The target was a bacterial replication initiation protein, with this sequence: SSTYSIRMYELLQQFRSTGDRTIAIDDFRTMLAVEDKYQQFKDLNKMIIKPAIAELNEKSDLVVTVETIKKGRTVVALHFRFKEDKQIKMTI

The starting binder was an antibody Fv, numbered sequentially along each chain: VH: QVQLVQSGAEVKKPGASVKVSCKAFGYTFTEHDIHWVRQAPGQGLEWVGWIWPKNGDINYAQKFQGRVTMTRDTSISTAYMELSRLRSDDTAVYYCARRNDDLRSLDIWGQGTMVTVSS VL: DIQMTQSPSSVSASVGDRVTIACRASESIRKYLNWYQQRPGKAPQLLIYAASNLQSGVPSRFSGSGSGTDFTLTINSLQPEDFATYYCQQNRGLSDTFGGGTKLEIK

All structures and binding effects described here were predicted by computation, and none was measured in a laboratory.

The first trial made the heavy-chain substitution R99K in CDR-H3. The variant was predicted to bind the target less avidly than the starting design, which remained the current lead. The arginine had rested against target K71 despite their shared positive charge, and with lysine no reliable bound arrangement emerged. Since the charge was preserved, arginine's reach or its flat guanidinium group may have mattered.

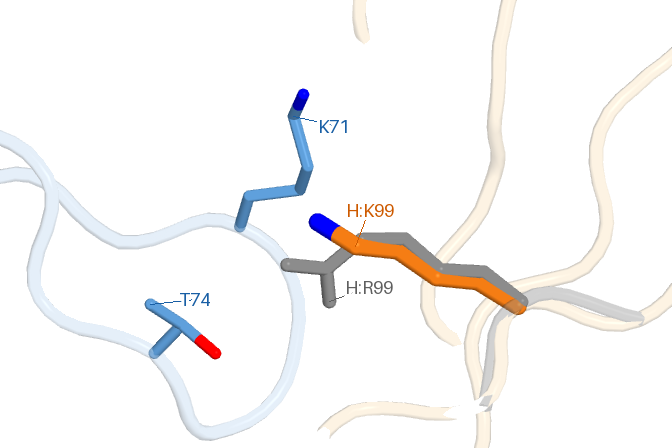
Heavy-chain R99K is laid onto the earlier design's pose, with the old side chain in gray, the new one in orange, and target K71 and T74 in blue. Each close-up shows one of several predicted models, with close polar atoms joined by dashes; a bond that most other predictions lack is treated as absent in the text.

For light-chain R92N, in CDR-L3, predicted affinity fell relative to the current lead. R92 had formed salt bridges with D26 and D27, neighboring acidic residues on a target helix. The variant could not be placed on the target with confidence, but a short, neutral amide would plausibly be a poor partner for those carboxylates.

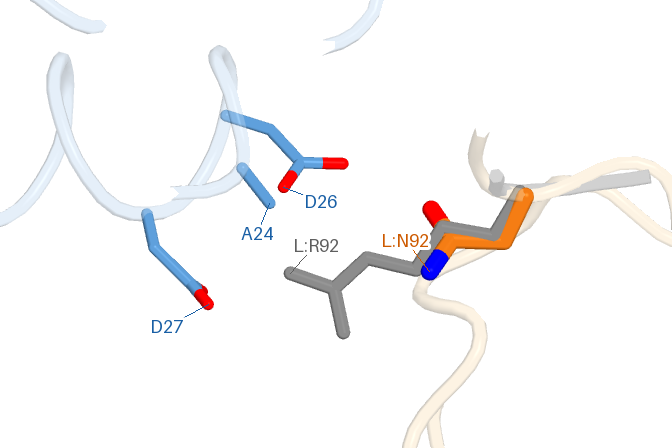
Light-chain R92N is overlaid on the earlier pose beside target A24, D26 and D27.

With R30H swapped into light-chain CDR-L1, the Fv was expected to bind much like the current lead, and the substitution was not kept. Arginine had made salt bridges with target D26 and D27 and hydrogen bonds to T30 and the D26 backbone. Histidine stayed against D26 and hydrogen-bonded to D27, while light-chain Y32 closed in on D26. Elsewhere, salt bridges from heavy-chain D102 to target R73 and from light-chain R92 to target D26 disappeared. The new contacts may have roughly offset the lost ones.

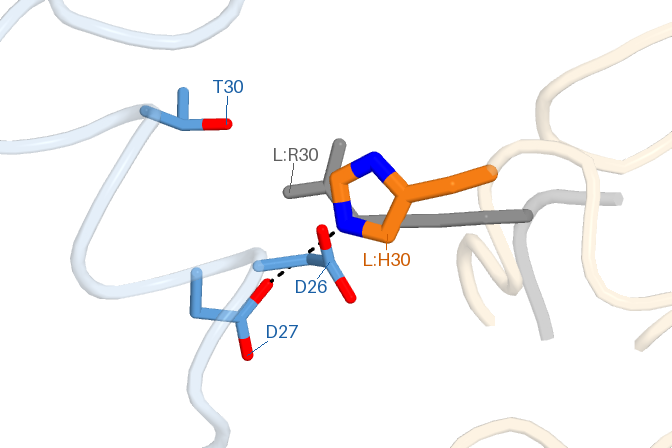
Light-chain R30H is shown with target D26, D27 and T30.

The light-chain R92Y variant was predicted to bind less avidly than the current lead. Tyrosine could not reproduce the arginine's salt bridges to target D26 and D27, and the modelled complex was too uncertain to show what it did instead. Together with the asparagine result, this suggested that neither bulk nor hydrogen bonding could replace a positive charge here.

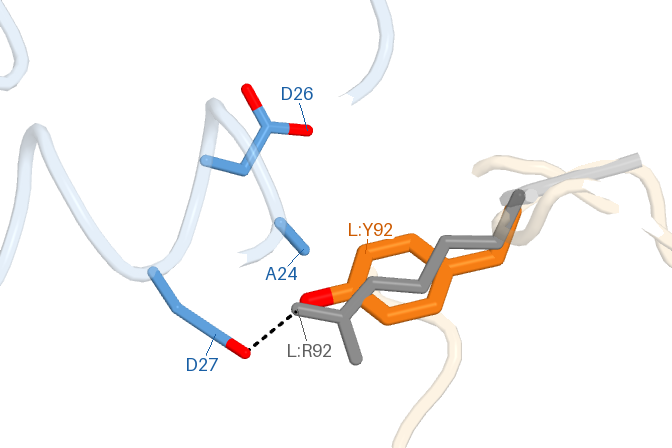
Light-chain R92Y is shown with target A24, D26 and D27.

For light-chain G93K, in CDR-L3, computed affinity dropped below that of the current lead. The glycine backbone had hydrogen-bonded to K71, on a target strand, and the variant had no dependable binding geometry. A long side chain may have crowded this close approach or disturbed a loop shape that glycine allowed.

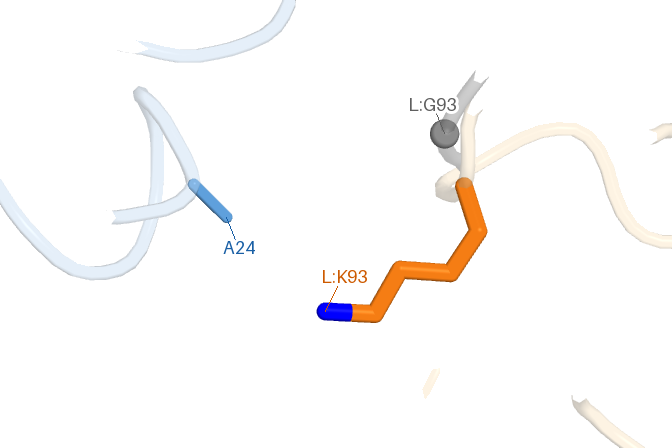
Light-chain G93K is superimposed on the earlier pose near target A24.

Putting W52N into heavy-chain CDR-H2 left a weaker predicted binder than the current lead. Tryptophan had lain against G72 and R73 in a target loop, where its broad ring suited the exposed glycine backbone and the long arginine side chain. Asparagine offered much less surface, a likely cause of the loss, although its own contacts could not be established.

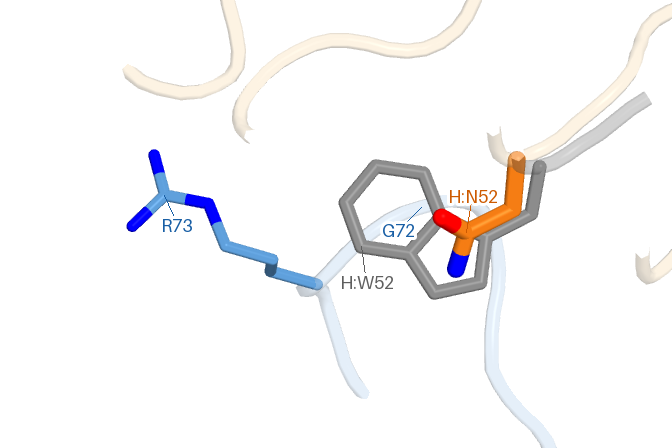
Heavy-chain W52N appears beside target G72 and R73.

The heavy-chain R99E variant was expected to bind less avidly than the current lead. On charge alone, glutamate should have turned a repulsion from target K71 into an attraction, yet no credible complex resulted. The arginine's packing against K71, or some role in shaping CDR-H3, apparently outweighed the cost of the like charges.

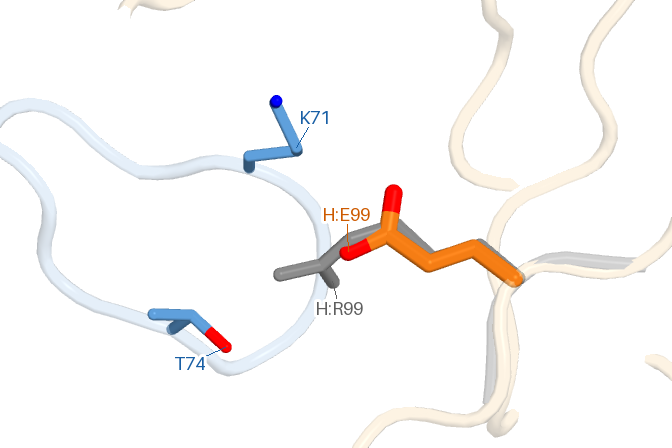
Heavy-chain R99E is laid onto the earlier pose with target K71 and T74.

For light-chain R30K, predicted affinity declined relative to the current lead. Lysine preserved the charge with which arginine had engaged target D26 and D27, but the variant's placement was uncertain. Because the largely neutral histidine had held level, a flat group able to both pack and hydrogen-bond seemed more useful here than charge alone.

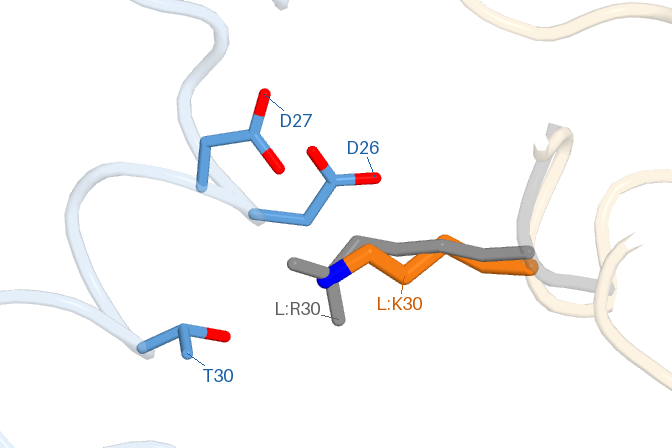
Light-chain R30K appears with target D26, D27 and T30.

With Y32K in light-chain CDR-L1, the Fv ended up a weaker binder than the current lead in the prediction. Tyrosine had only grazed target D26, and lysine might in principle have paired with that carboxylate, but no well-defined complex was obtained. So slight an original contact did not explain the loss.

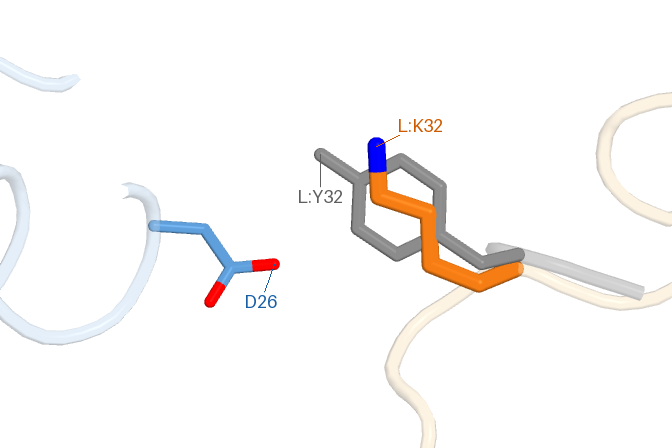
Light-chain Y32K is overlaid on the earlier pose next to target D26.

The heavy-chain R99Q variant was predicted to bind less avidly than the current lead. Glutamine removed the like charge beside target K71, but nothing trustworthy could be said about its packing. Positive, negative and neutral replacements had now all fared worse, which pointed to a need for arginine's particular shape and hydrogen-bonding pattern.

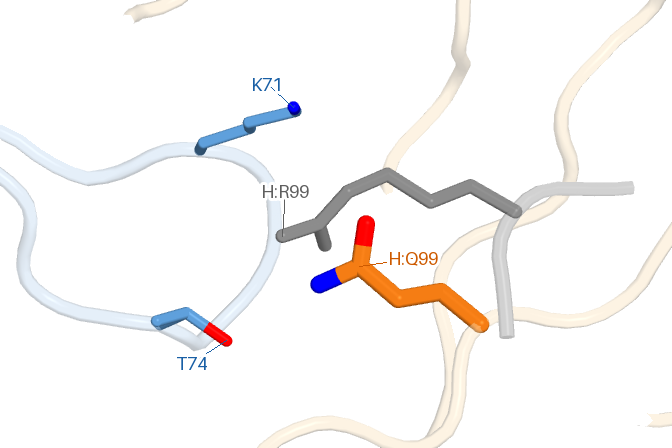
Heavy-chain R99Q is shown with target K71 and T74.

For heavy-chain D101R, in CDR-H3, modelled affinity fell against the current lead. Aspartate had nestled against target R73 and formed a salt bridge with it. The variant settled into no clear binding mode, probably because a complementary charge had been exchanged for a bulkier, repelling one.

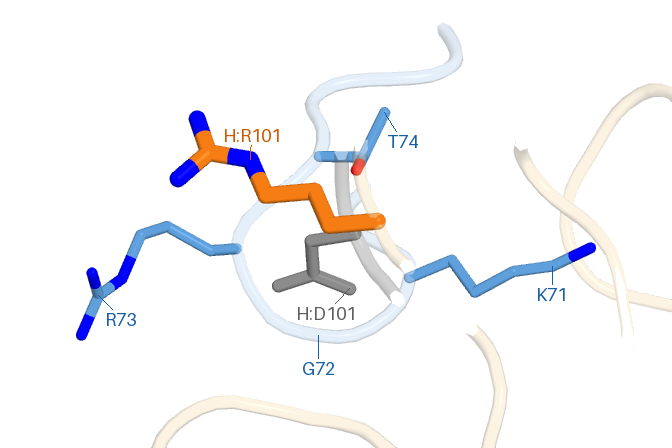
Heavy-chain D101R is drawn among target K71, G72, R73 and T74.

Swapping in light-chain R30Y produced a stronger predicted binder, which became the current lead. Like histidine, tyrosine lay against target D26, hydrogen-bonded to D27 and was accompanied by closer packing of light-chain Y32 on D26. The arginine's salt bridges and its hydrogen bonds to target T30 and the D26 backbone were lost, as were the salt bridges from light-chain R92 to target D26 and D27. The larger ring may have fitted the helix surface better, though the contacts alone did not explain its advantage over histidine. R30Y was carried forward.

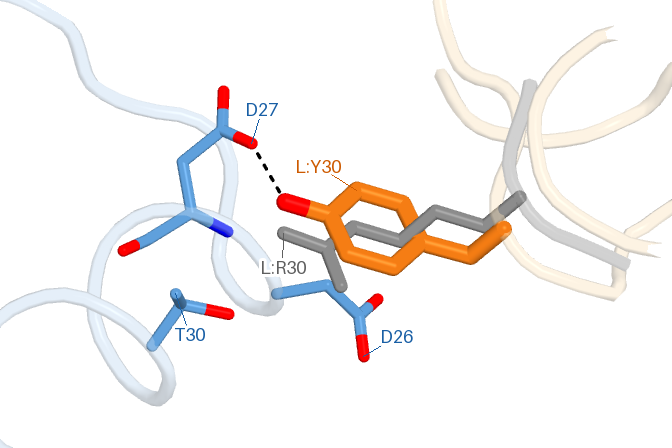
Light-chain R30Y is shown with target D26, D27 and T30.

The heavy-chain E31D variant, altered in CDR-H1, was expected to bind about as well as the current lead and was not adopted. Glutamate had held target R73 through a backbone hydrogen bond and a salt bridge, and the shorter aspartate kept only the backbone bond. That salt bridge seemed to add little, perhaps because heavy-chain D101 also paired with R73.

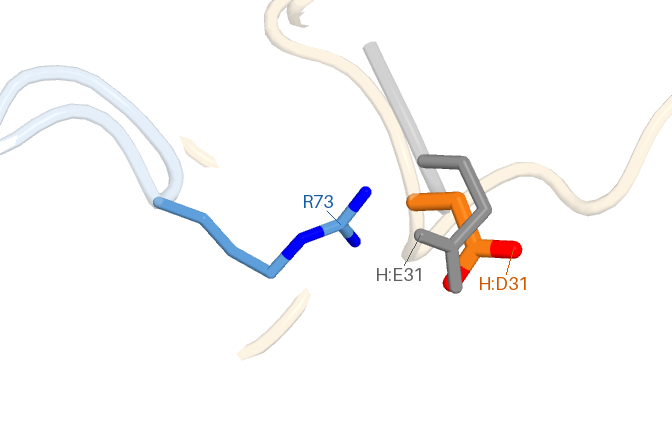
Heavy-chain E31D appears beside target R73.

For heavy-chain W52T, predicted affinity fell relative to the current lead. Where tryptophan had covered target G72 and R73, threonine merely brushed G72. Hydrogen bonds from the heavy-chain E31 backbone to target R73 and from heavy-chain D101 to target T74 also vanished, although light-chain R92 regained its salt bridge to target D27. As with asparagine, a small side chain seemed unable to replace the ring, which may also have positioned the target loop for neighboring contacts.

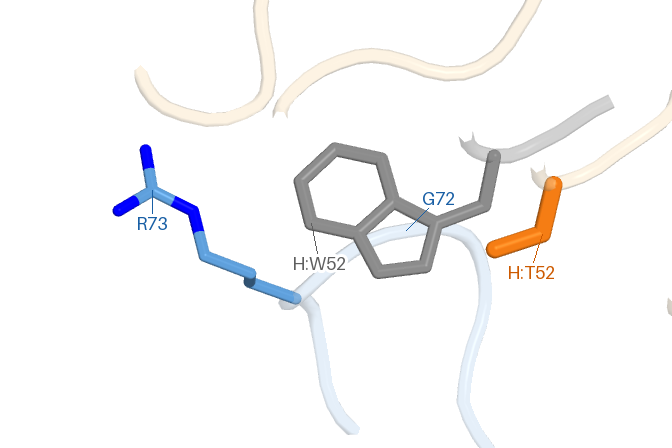
Heavy-chain W52T is shown with target G72 and R73.

When heavy-chain R99Q was swapped in again, now alongside light-chain Y30, the Fv ended up a far weaker predicted binder than the current lead. In this background the arginine had hydrogen-bonded to target T74 as well as leaning on K71. The glutamine variant again lacked a reliable bound structure, and the added T74 contact may have left more to lose.

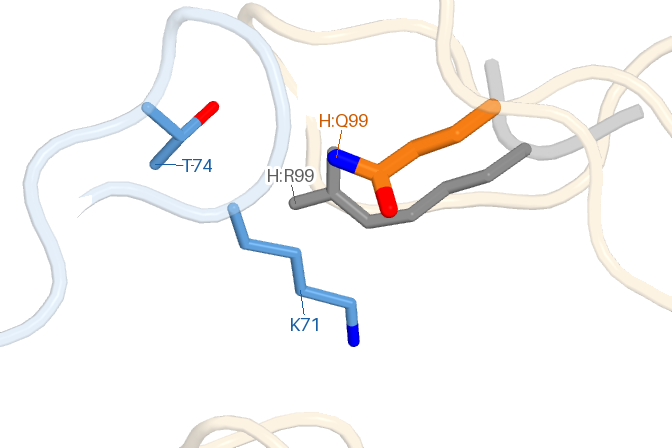
Heavy-chain R99Q is drawn next to target K71 and T74.

The light-chain G93A variant was predicted to bind far less avidly than the current lead. Glycine had supplied a backbone hydrogen bond to target K71, and adding just a methyl group left the Fv without a convincing placement. With both alanine and lysine disfavored, the position probably lacked room for a side chain or required backbone angles that only glycine readily adopts.

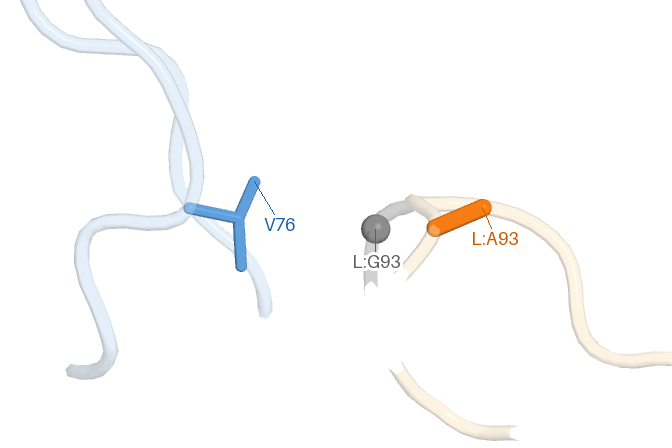
Light-chain G93A is shown near target V76.

For light-chain N91D, in CDR-L3, computed affinity rose, and the variant became the current lead, carrying both R30Y and N91D. Asparagine had made only marginal contact with target K71, whereas aspartate formed a salt bridge with it. Heavy-chain R104 also came to rest on target T74, light-chain L94 met K71, and light-chain R92 recovered its salt bridge to target D27. Adding a negative charge with almost no change in size plausibly suited the close surroundings of the target lysine.

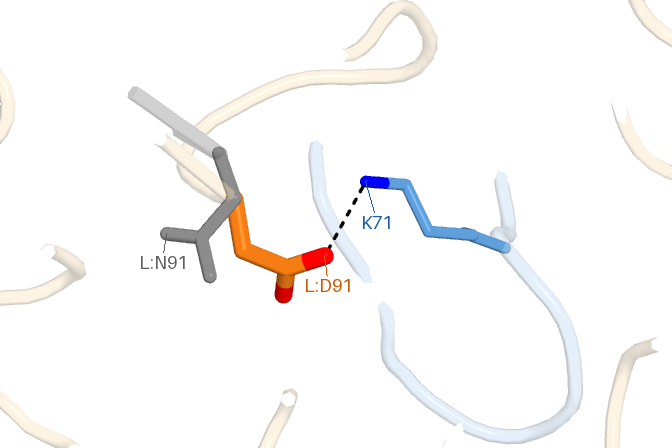
Light-chain N91D appears beside target K71.

With light-chain R92K swapped in, the Fv ended up a stronger predicted binder than the current lead, and the substitution was kept. Lysine preserved the salt bridge to target D27, consistent with the need for charge suggested by asparagine and tyrosine. Light-chain Y30 gained a hydrogen bond to target T30, while light-chain L94 lost its contact with target K71 and light-chain E27 came near the like-charged target D27. The slimmer lysine may have let CDR-L1 settle against the helix, but these mixed changes did not establish a cause.

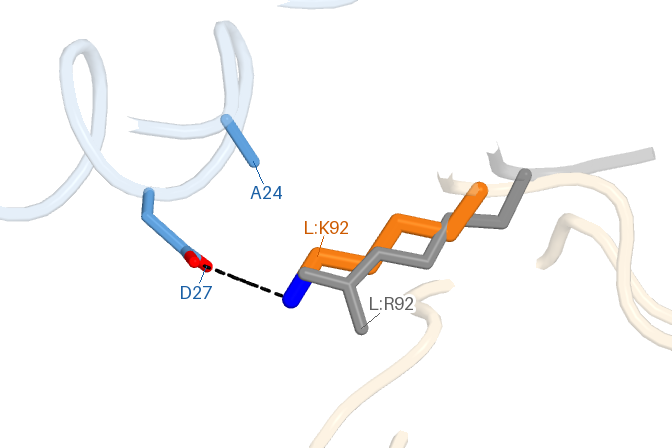
Light-chain R92K is shown with target A24 and D27.

The best design overall combined light-chain R30Y, N91D and R92K. It ranked far above the start in predicted binding, and its interface was modelled with moderate confidence. Its sequence was: VH: QVQLVQSGAEVKKPGASVKVSCKAFGYTFTEHDIHWVRQAPGQGLEWVGWIWPKNGDINYAQKFQGRVTMTRDTSISTAYMELSRLRSDDTAVYYCARRNDDLRSLDIWGQGTMVTVSS VL: DIQMTQSPSSVSASVGDRVTIACRASESIYKYLNWYQQRPGKAPQLLIYAASNLQSGVPSRFSGSGSGTDFTLTINSLQPEDFATYYCQQDKGLSDTFGGGTKLEIK

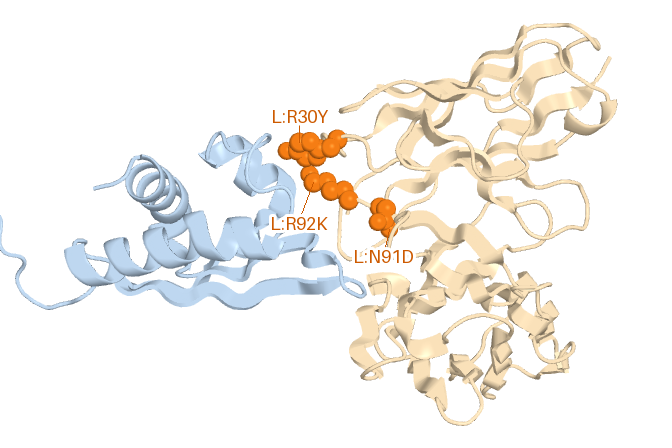
The whole final complex is shown with the target in pale blue, the binder in pale orange, and the side chains changed by light-chain R30Y, N91D and R92K as orange spheres.

The predictions favored a binder that met the target's basic K71 and R73 with acidic and aromatic side chains. In the best design, K71 paired with light-chain D91 and D96, hydrogen-bonded to the light-chain G93 backbone, and lay against heavy-chain D33, W50 and R99. The adjoining target loop was best served by a large ring at heavy-chain 52 and an acid at heavy-chain 101, while heavy-chain 31 accepted either glutamate or aspartate. Light-chain L94 supplied hydrophobic contact with target I69 and V76, although no trial tested its importance.

At the target helix bearing D26, D27 and T30, the predictions preferred tyrosines at light-chain 30 and 32, which combined packing with hydrogen bonding. They also favored a positive residue at light-chain 92, with lysine ahead of arginine in the one background where the two were compared.

The changes to avoid, on these predictions, were adding a side chain at light-chain 93, shrinking heavy-chain W52, reversing the charge of heavy-chain D101, neutralizing light-chain 92 and replacing heavy-chain R99. Charge matching alone was an unreliable guide, since lysine at light-chain 30 or 32 and glutamate at heavy-chain 99 all lowered predicted affinity despite opposite charges nearby on the target. A new charge was favored where it preserved the side chain's shape and had a partner already within reach, as at light-chain 91.